# Designing a minibinder for a glycolipid transfer protein domain

The target is a glycolipid transfer protein domain-containing protein from Mirini, possibly a single domain of it.

Target sequence: MSDGDKSITSNGNVEYFDIPAVHLQLKNCLLDNGDIHLDSYLKVYKELVKFCNLLGNVFKFVKDEIESKSEILNQLKSQHAEEFQTLKGMVKYEMESGKLNKKNYTSGCRTLLRLHWGLDFMRTFLKRVHAMDLEDKTSTVGREVYHTTLGSRHAWYIRYGASAAMYLLPSKRILIDMICGGQLDSAIVDEMPHMLQTADEVYNRTEIVYEMNNLLKLE

Starting binder: DLLELLREFLRKLKKPLRRLLDDDDDDDDDDDDDDEFDKLRRMLELAKAIFEELYERLENGGDDDDDDDEEDEEIYEIKELMDAVMKDAEDFPR

This is the structural model for those sequences.
């Protein structure tokens, strides 16, 4: 992270979606034996918060959800540092201790599952954006991807709000300009498919761990 | 189509707000009701933010309003619906 602080530049406010930083944190998620490093996972979402800020006040509800879920997981990590270093460690701890369904305890497995659903949206949306024409509106893609990834998991009022918010997404040209910090940088754009391949690996590992432990239906 | 979606969003939010007010005649006693109210409040804030962004874009694009008179009237209709829903929400507790 030390070099990333100096890369933040532009006309006064430099918060952009830093694809190399996201890709690094996604790679750092991938541990041996099909496990996931939780701190790196949360750092991916810390970068996504920066992107939400660039999109404007309409997407503050997304930022608030990410920060709320991240705070819960950070508090659990502070209380159970060894067990919450990895996805498999968290799963084992909550299942063996009986805390998965304990009243007055906010489960890390339940919390991370929501972020897992968000990662499915992020990876799918960015793949679609990468493949589209530069002048096409990302709003249509955003609404389509939302309905195929998150929509069935959300209550009706969240679906209406999120769908409406997607209409305010900019064209691909503007979105890429936000990602590149005001300058088109083909090296950053060319890294996106590699970042997305790593995101798929993180997503698929998490899905497998949840499925093997019968956790995909957690409320 | 955004204006239609926003109108439906606000209309659908109005119904559960009124249902919660009607349920005040019943035993209210539960964190579940507070969570439902908080979720609706957050969605009202989102609807407001979407409308404000849309309205701001209209002011910045004022030169392109040759064929947009119907959108202007539709936007006023949505503003009145939003004002009504926000007024109802002021009656909700914390």
């Amino acid at each position: 992270m030390s070099d990333g602080d100096k890369s933040i530049t532009s006309n006064g406010n430099v918060e952009y979606f830093d694809i190399p930083a996201v890709h690094l944190q996604l790679k750092n998620c991938l541990l041996d034996n099909g496990d996931i490093h939780l701190d790196s996972y949360l750092k991916v979402y810390k970068e996504l918060v920066k992107f939400c800020n660039l999109l404007g006040n309409v997407f503050k509800f997304v930022k608030d959800e990410i920060e709320s879920k991240s705070e819960i997981l950070n508090q659990l990590k502070s209380q159970h540092a060894e067990e919450f270093q990895t996805l498999k460690g968290m799963v084992k701890y909550e299942m063996e201790s009986g805390k998965l369904n304990k009243k007055n305890y906010t489960s890390g497995c339940r919390t991370l599952l929501r972020l897992h659903w968000g990662l499915d949206f992020m990876r799918t949306f960015l793949k679609r954006v990468h493949a589209m024409d530069l002048e096409d509106k990302t709003s249509t893609v955003g609404r389509e991807v939302y309905h195929t990834t998150l929509g069935s998991r959300h209550a009706w009022y969240i679906r209406y709000g999120a769908s409406a918010a997607m209409y305010l997404l900019p064209s691909k040209r503007i979105l890429i300009d936000m990602i590149c910090g005001g300058q088109l940088d083909s090296a950053i754009v060319d890294e996106m498919p590699h970042m997305l391949q790593t995101a798929d690996e993180v997503y698929n590992r998490t899905e497998i761990v949840y499925e093997m432990n019968n956790l995909l239906k957690l409320e | 189509d955004l204006l239609e979606l926003l109108r439906e969003f606000l209309r659908k939010l109005k119904k559960p707000l009124r249902r919660l007010l009607d349920d005040d005649d019943d035993d209210d006693d539960d964190d579940d009701d507070d969570d439902e109210f908080d979720k609706l409040r957050r969605m009202l804030e989102l609807a407001k933010a979407i409308f404000e962004e849309l309205y701001e874009r209209l002011e910045n694009g004022g030169d392109d309003d040759d064929d947009d008179d119907e959108e202007d009237e539709e936007i006023y209709e949505i503003k009145e619906l939003m004002d009504a829903v926000m007024k109802d929400a002021e009656d909700f507790p914390r």

The structures and binding effects described here, however plausible, are computed rather than measured.

## 1. E53V and R57L

Binding to the target under E53V and R57L is predicted to be severely impaired. In the binder's second helix, Glu53 lies against the target's Val58 and Leu168, while Arg57 touches Leu168 and hydrogen-bonds to its backbone. The replacements are shorter and nonpolar, and the mutant has no reliable pose. Lost reach or polarity may be responsible, so the starting design remains the running best.

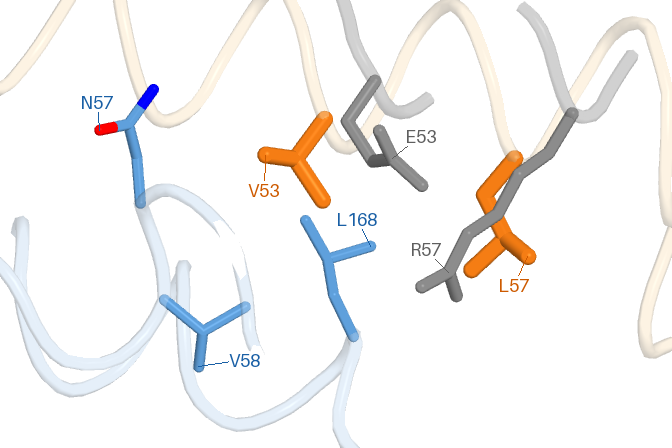
E53V and R57L near the target's Asn57, Val58 and Leu168, with old side chains gray, new ones orange and target residues blue. The close-ups each come from a single predicted structure, whose polar contacts are dashed; some don't hold up in repeat predictions, and the text doesn't count them.

## 2. E8A and F9H

The predicted effect of E8A and F9H on binding is strongly detrimental. In the first helix, Glu8 rests on the target's Tyr160, and Phe9 covers its Tyr157, Tyr160 and Gly161. The mutant cannot be placed with confidence. Alanine offers less surface and histidine is more polar, so either could weaken this largely aromatic contact.

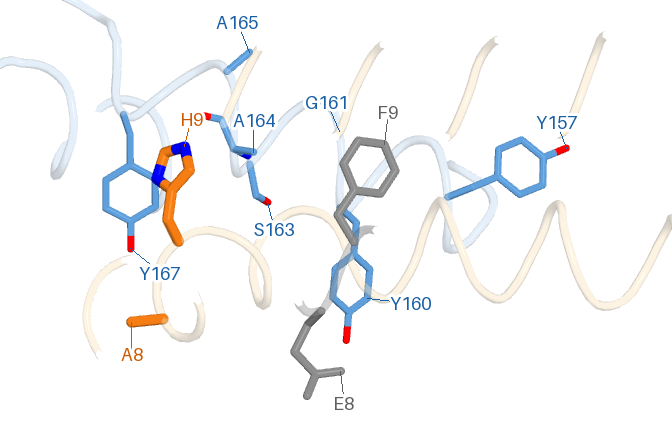
E8A and F9H, laid onto the earlier pose, near the target's Tyr157, Tyr160 and Gly161.

## 3. L40E and R57D

For the L40E and R57D mutant, modelled binding deteriorates sharply, leaving no dependable pose. Leu40, in the second helix, has no steady target contact at this stage. Aspartate at 57 cannot donate arginine's side-chain hydrogen bond to the target's Leu168. Both changes also add negative charge to an already acidic binder, and their effects cannot be separated.

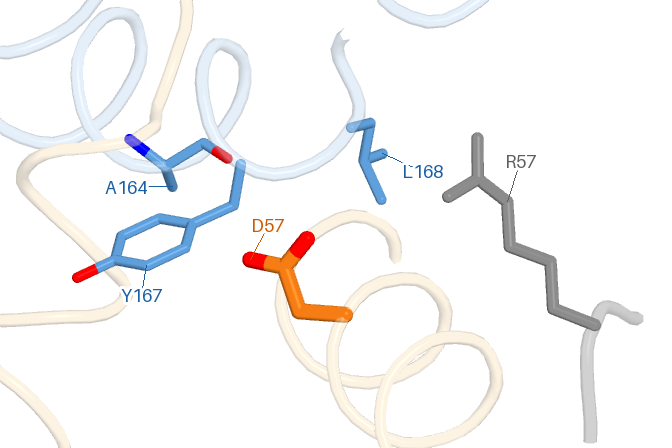
R57D, laid onto the earlier pose, near the target's Ala164, Tyr167 and Leu168.

## 4. K12R and E36L

Binding under K12R and E36L is predicted to improve. Arg12, in the first helix, keeps lysine's contacts with the target's Trp156 and Tyr160 and adds a hydrogen bond to Tyr160. In the second helix, Leu36 settles against the target's Tyr157, which glutamate only grazed. Arginine's flat, hydrogen-bonding tip and leucine's hydrocarbon surface both suit aromatic neighbours, so either may contribute. Both enter the running best.

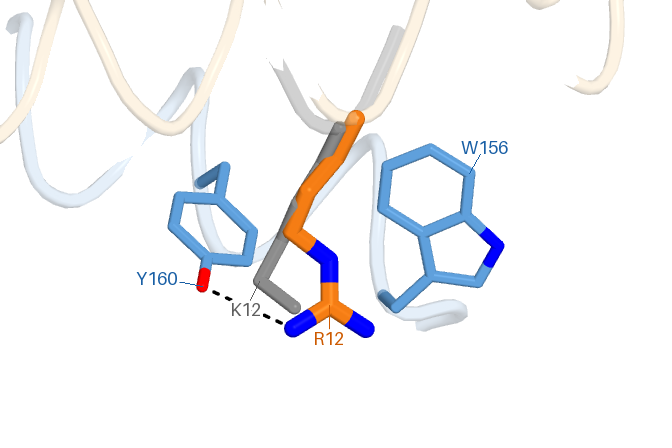
K12R beside the target's Trp156 and Tyr160.

## 5. F9W and A49I

The computed effect of F9W and A49I on binding is favorable. Trp9 still covers the target's Tyr160 and Gly161, and it hydrogen-bonds to the backbone of Tyr157, which phenylalanine's ring cannot do. In the second helix, the larger Ile49 extends alanine's contact with the target's Val58 to Asn57.

Elsewhere, binder Leu13 meets target Trp156 and the backbone of binder Asp1 hydrogen-bonds to target Tyr167, while binder Leu46 loses target Val58. The gain belongs to the pair of changes, and both are carried forward.

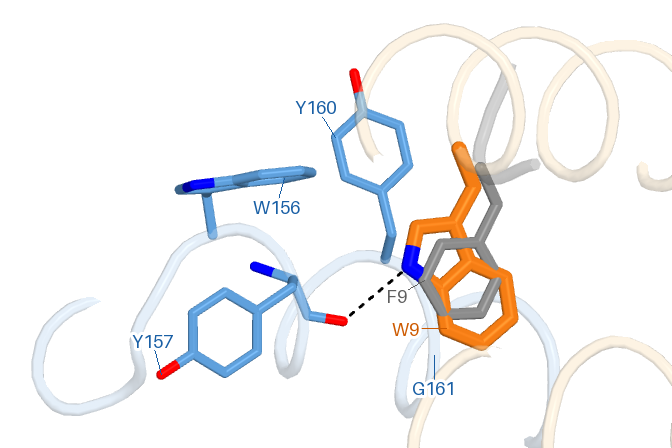
F9W among the target's Trp156, Tyr157, Tyr160 and Gly161.

## 6. D22R and D24E

For the D22R and D24E mutant, predicted binding persists essentially unchanged. Position 22 in the first helix and position 24 in the following loop make no steady target contact before or after, which probably explains why even a charge reversal matters little. Neither change is kept.

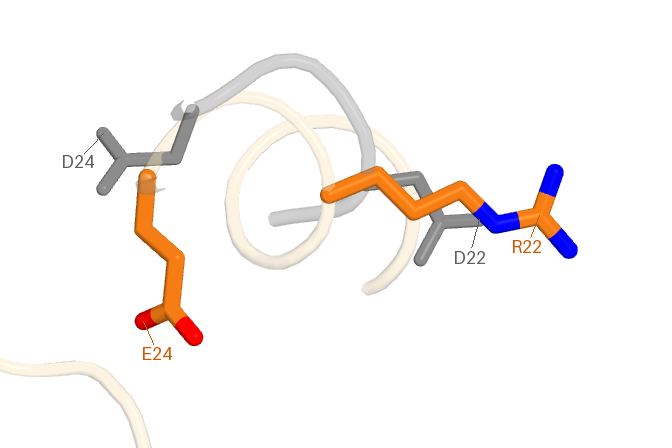
D22R and D24E, with no target residue close enough to be drawn.

## 7. K48M and E53Y

Binding under K48M and E53Y is expected to be badly impaired, and no convincing pose emerges. Lys48, in the second helix, has no steady target contact, so suspicion falls on replacing Glu53 with a bulky ring beside the target's Val58 and Leu168. Both valine and tyrosine at 53 now accompany large losses. This suggests a preference for glutamate, although neither is tested alone.

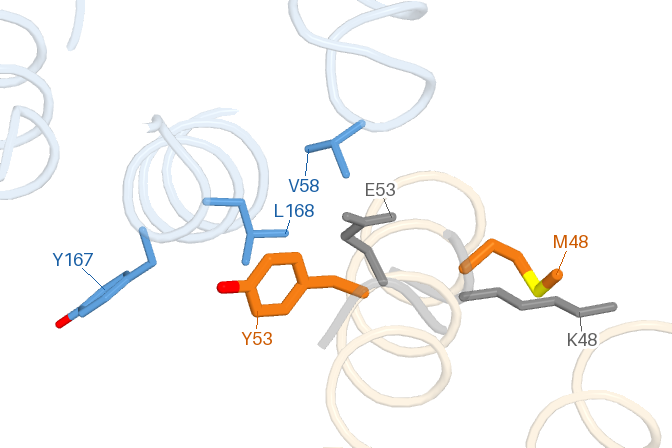
K48M and E53Y, laid onto the earlier pose, with the target's Val58, Tyr167 and Leu168.

## 8. K39F and M43F

The modelled effect of K39F and M43F on binding is highly detrimental. Lys39 and Met43, a turn apart in the second helix, both lean on the target's Tyr157, and Met43 also reaches its Ile158. The mutant has no trustworthy pose. Rigid rings may crowd a spot that flexible chains can fit around.

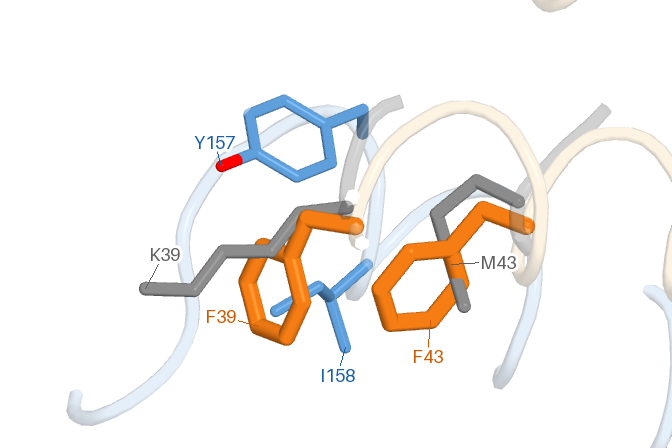
K39F and M43F near the target's Tyr157 and Ile158.

## 9. L3Y and P16A

For the L3Y and P16A mutant, binding is predicted to improve. Both positions lie in the first helix. Tyr3, like leucine, makes no steady target contact, and Ala16 touches the target's Trp156 as proline did. The contacts therefore do not explain the gain, though removing a proline may steady the helix. Both changes join the running best.

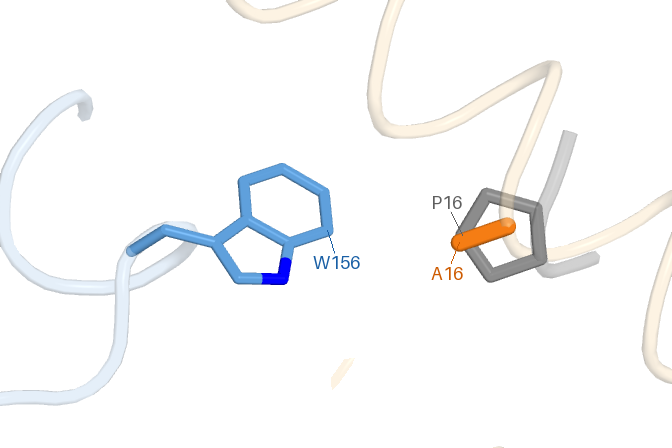
P16A beside the target's Trp156.

## 10. W9L and L40M

Predicted binding under W9L and L40M is greatly impaired. Leu9 retains the target's Tyr160 but loses Gly161 and the hydrogen bond to the Tyr157 backbone. Binder Leu40 by now rests against that same Tyr157, whereas Met40 only brushes it. Binder Arg12 also loses its hydrogen bond to target Tyr160. The pair appears to loosen the whole aromatic patch.

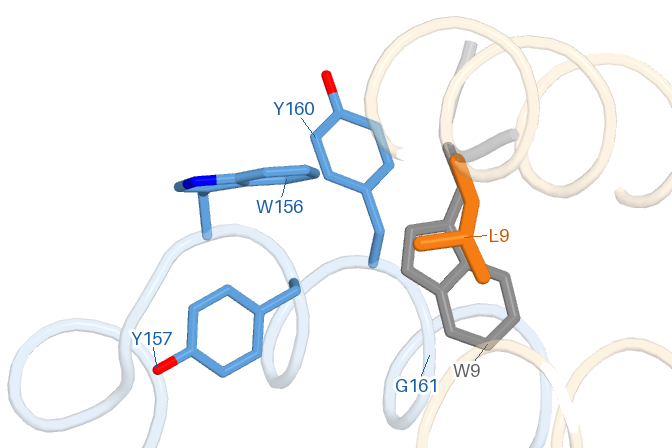
W9L among the target's Trp156, Tyr157, Tyr160 and Gly161.

## 11. L2R and L36Y

The predicted effect of L2R and L36Y on binding is severely detrimental, with no well-defined pose. Leu2, at the start of the first helix, lies on the target's Ala164 and Tyr167, and Leu36 on its Tyr157. Arginine brings charge to a nonpolar contact, while tyrosine may be too bulky at 36. Either could account for the loss.

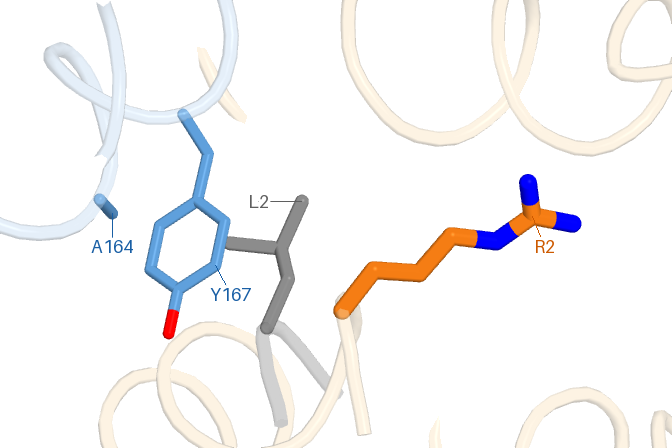
L2R, laid onto the earlier pose, near the target's Ala164 and Tyr167.

## 12. L2I and K39G

For the L2I and K39G mutant, computed binding stays about the same. Ile2 holds the target's Tyr167 but gives up Ala164, and Gly39 all but loses lysine's contact with Tyr157. Binder Leu54 gains a contact with target Leu168. Lys39 thus seems dispensable, unless that gain masks its loss. The running best stands.

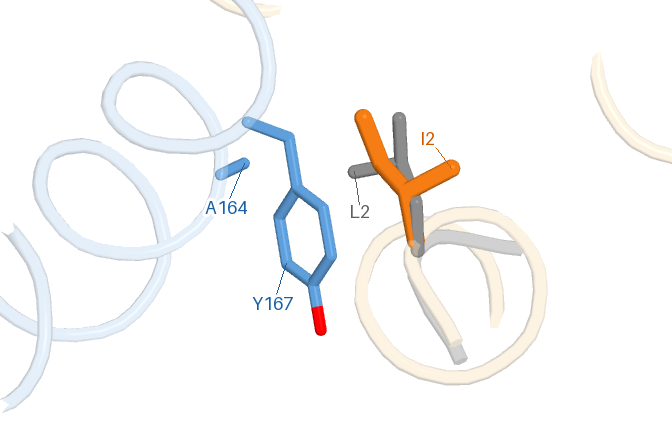
L2I beside the target's Ala164 and Tyr167.

## 13. D1T and W9M

Binding under D1T and W9M is predicted to be impaired. At the binder's N-terminus, threonine only skims the target's Tyr167, as aspartate does. Met9 covers the target's Tyr160 and Gly161 but cannot supply tryptophan's hydrogen bond to Tyr157, and a new contact between binder Leu40 and target Trp156 does not compensate. Together with the leucine result, this suggests that tryptophan's ring and hydrogen bond both help.

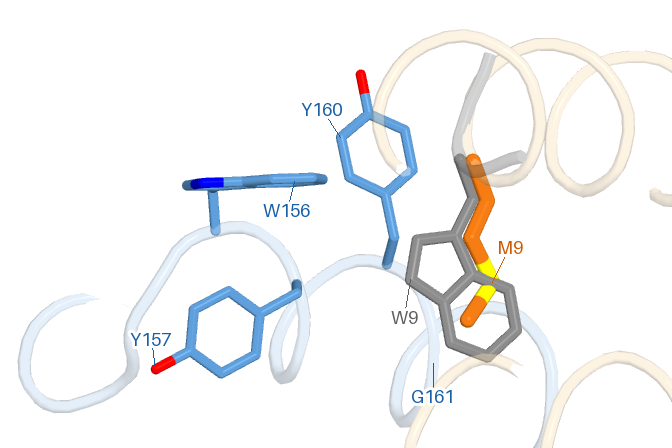
W9M among the target's Trp156, Tyr157, Tyr160 and Gly161.

## 14. L46W and R57M

The expected effect of L46W and R57M on binding is neutral. In the second helix, Trp46 keeps leucine's contacts with the target's Phe61 and Gly161, adds Ala162 and hydrogen-bonds to the Val58 backbone. Met57 stays against target Leu168 without arginine's hydrogen bond.

Binder Met43 gains target Phe61, but binder Ile49 and Ile50 lose target Val58 and Leu168, respectively. Gains and losses may cancel, and neither change is kept.

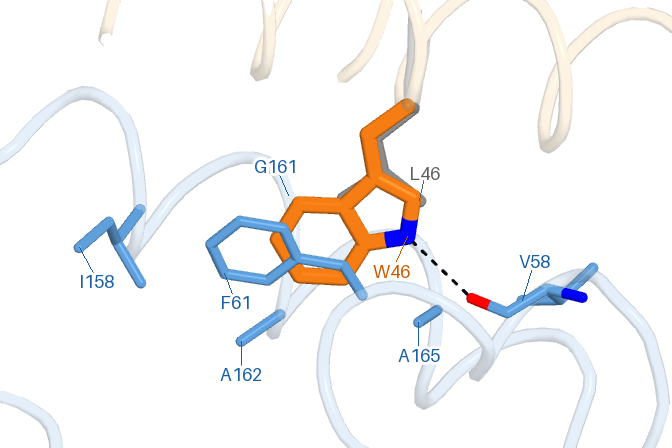
L46W near the target's Val58, Phe61, Gly161 and Ala162.

## 15. L2I and R57Q

For the L2I and R57Q mutant, predicted binding holds roughly steady. Ile2 here retains both the target's Ala164 and Tyr167. Gln57 loses the hydrogen bond to target Leu168 and hardly reaches that residue. This bond therefore appears nonessential, and its loss alone is unlikely to explain the earlier results with R57L and R57D. The running best is unchanged.

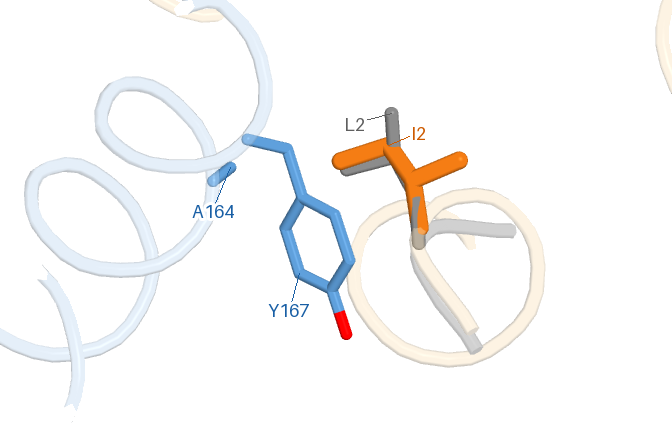
L2I next to the target's Ala164 and Tyr167.

## 16. L2I and D66E

Binding under L2I and D66E is predicted to be preserved. Ile2 touches the target's Tyr167 but not Ala164, and loop position 66 makes no steady target contact with either acidic side chain. Isoleucine again seems an adequate nonpolar substitute for leucine, with no evident advantage, and neither change is adopted.

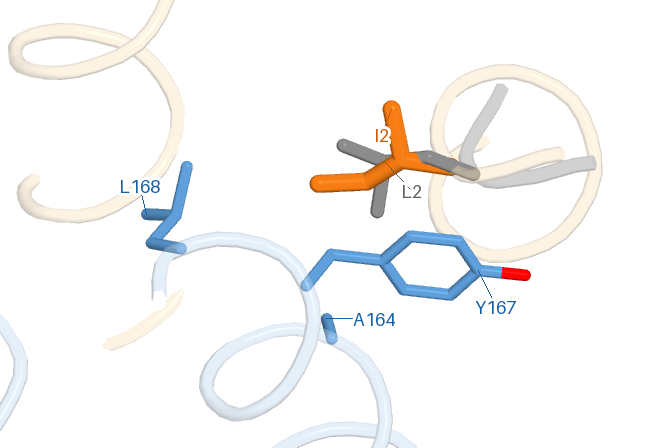
L2I near the target's Ala164, Tyr167 and Leu168.

## What the target wants from a binder

The best design overall is mutant 9, which carries L3Y, F9W, K12R, P16A, E36L and A49I. Its interface is modelled with confidence, and its predicted binding is far better than that of the starting design.

Final binder: DLYELLREWLRRLKKALRRLLDDDDDDDDDDDDDDLFDKLRRMLELAKIIFEELYERLENGGDDDDDDDEEDEEIYEIKELMDAVMKDAEDFPR

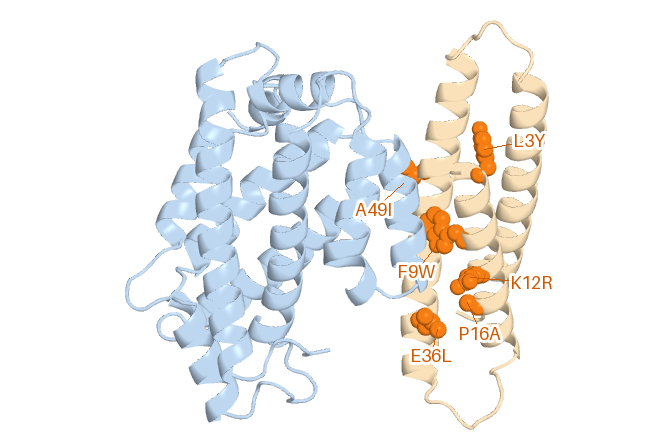
The final complex, with the target pale blue, the binder pale orange and side chains that differ from the start as orange spheres.

The predictions favor two helices covering a largely nonpolar target surface. Around the target's Trp156, Tyr157 and Tyr160, they favor binder Trp9 and Arg12, which combine broad contact with hydrogen bonds, supported by Leu13, helix-friendly Ala16, Leu36, Leu40 and flexible Met43.

The target's Ala164 and Tyr167 suit aliphatic side chains: leucine or isoleucine at binder position 2, alongside Leu5. Binder Leu46, Ile49 and Ile50 cover the target's Phe61, Val58 and Leu168, respectively, with Glu53 best retained beside them. Binder position 57 tolerates methionine or glutamine as well as arginine.

The predictions disfavor smaller replacements for Trp9, arginine at 2, negative charge at 40 and 57 together, valine or tyrosine at 53, and added rings at 36, 39 and 43. Because every change comes paired with another, these preferences remain inferences about the individual positions.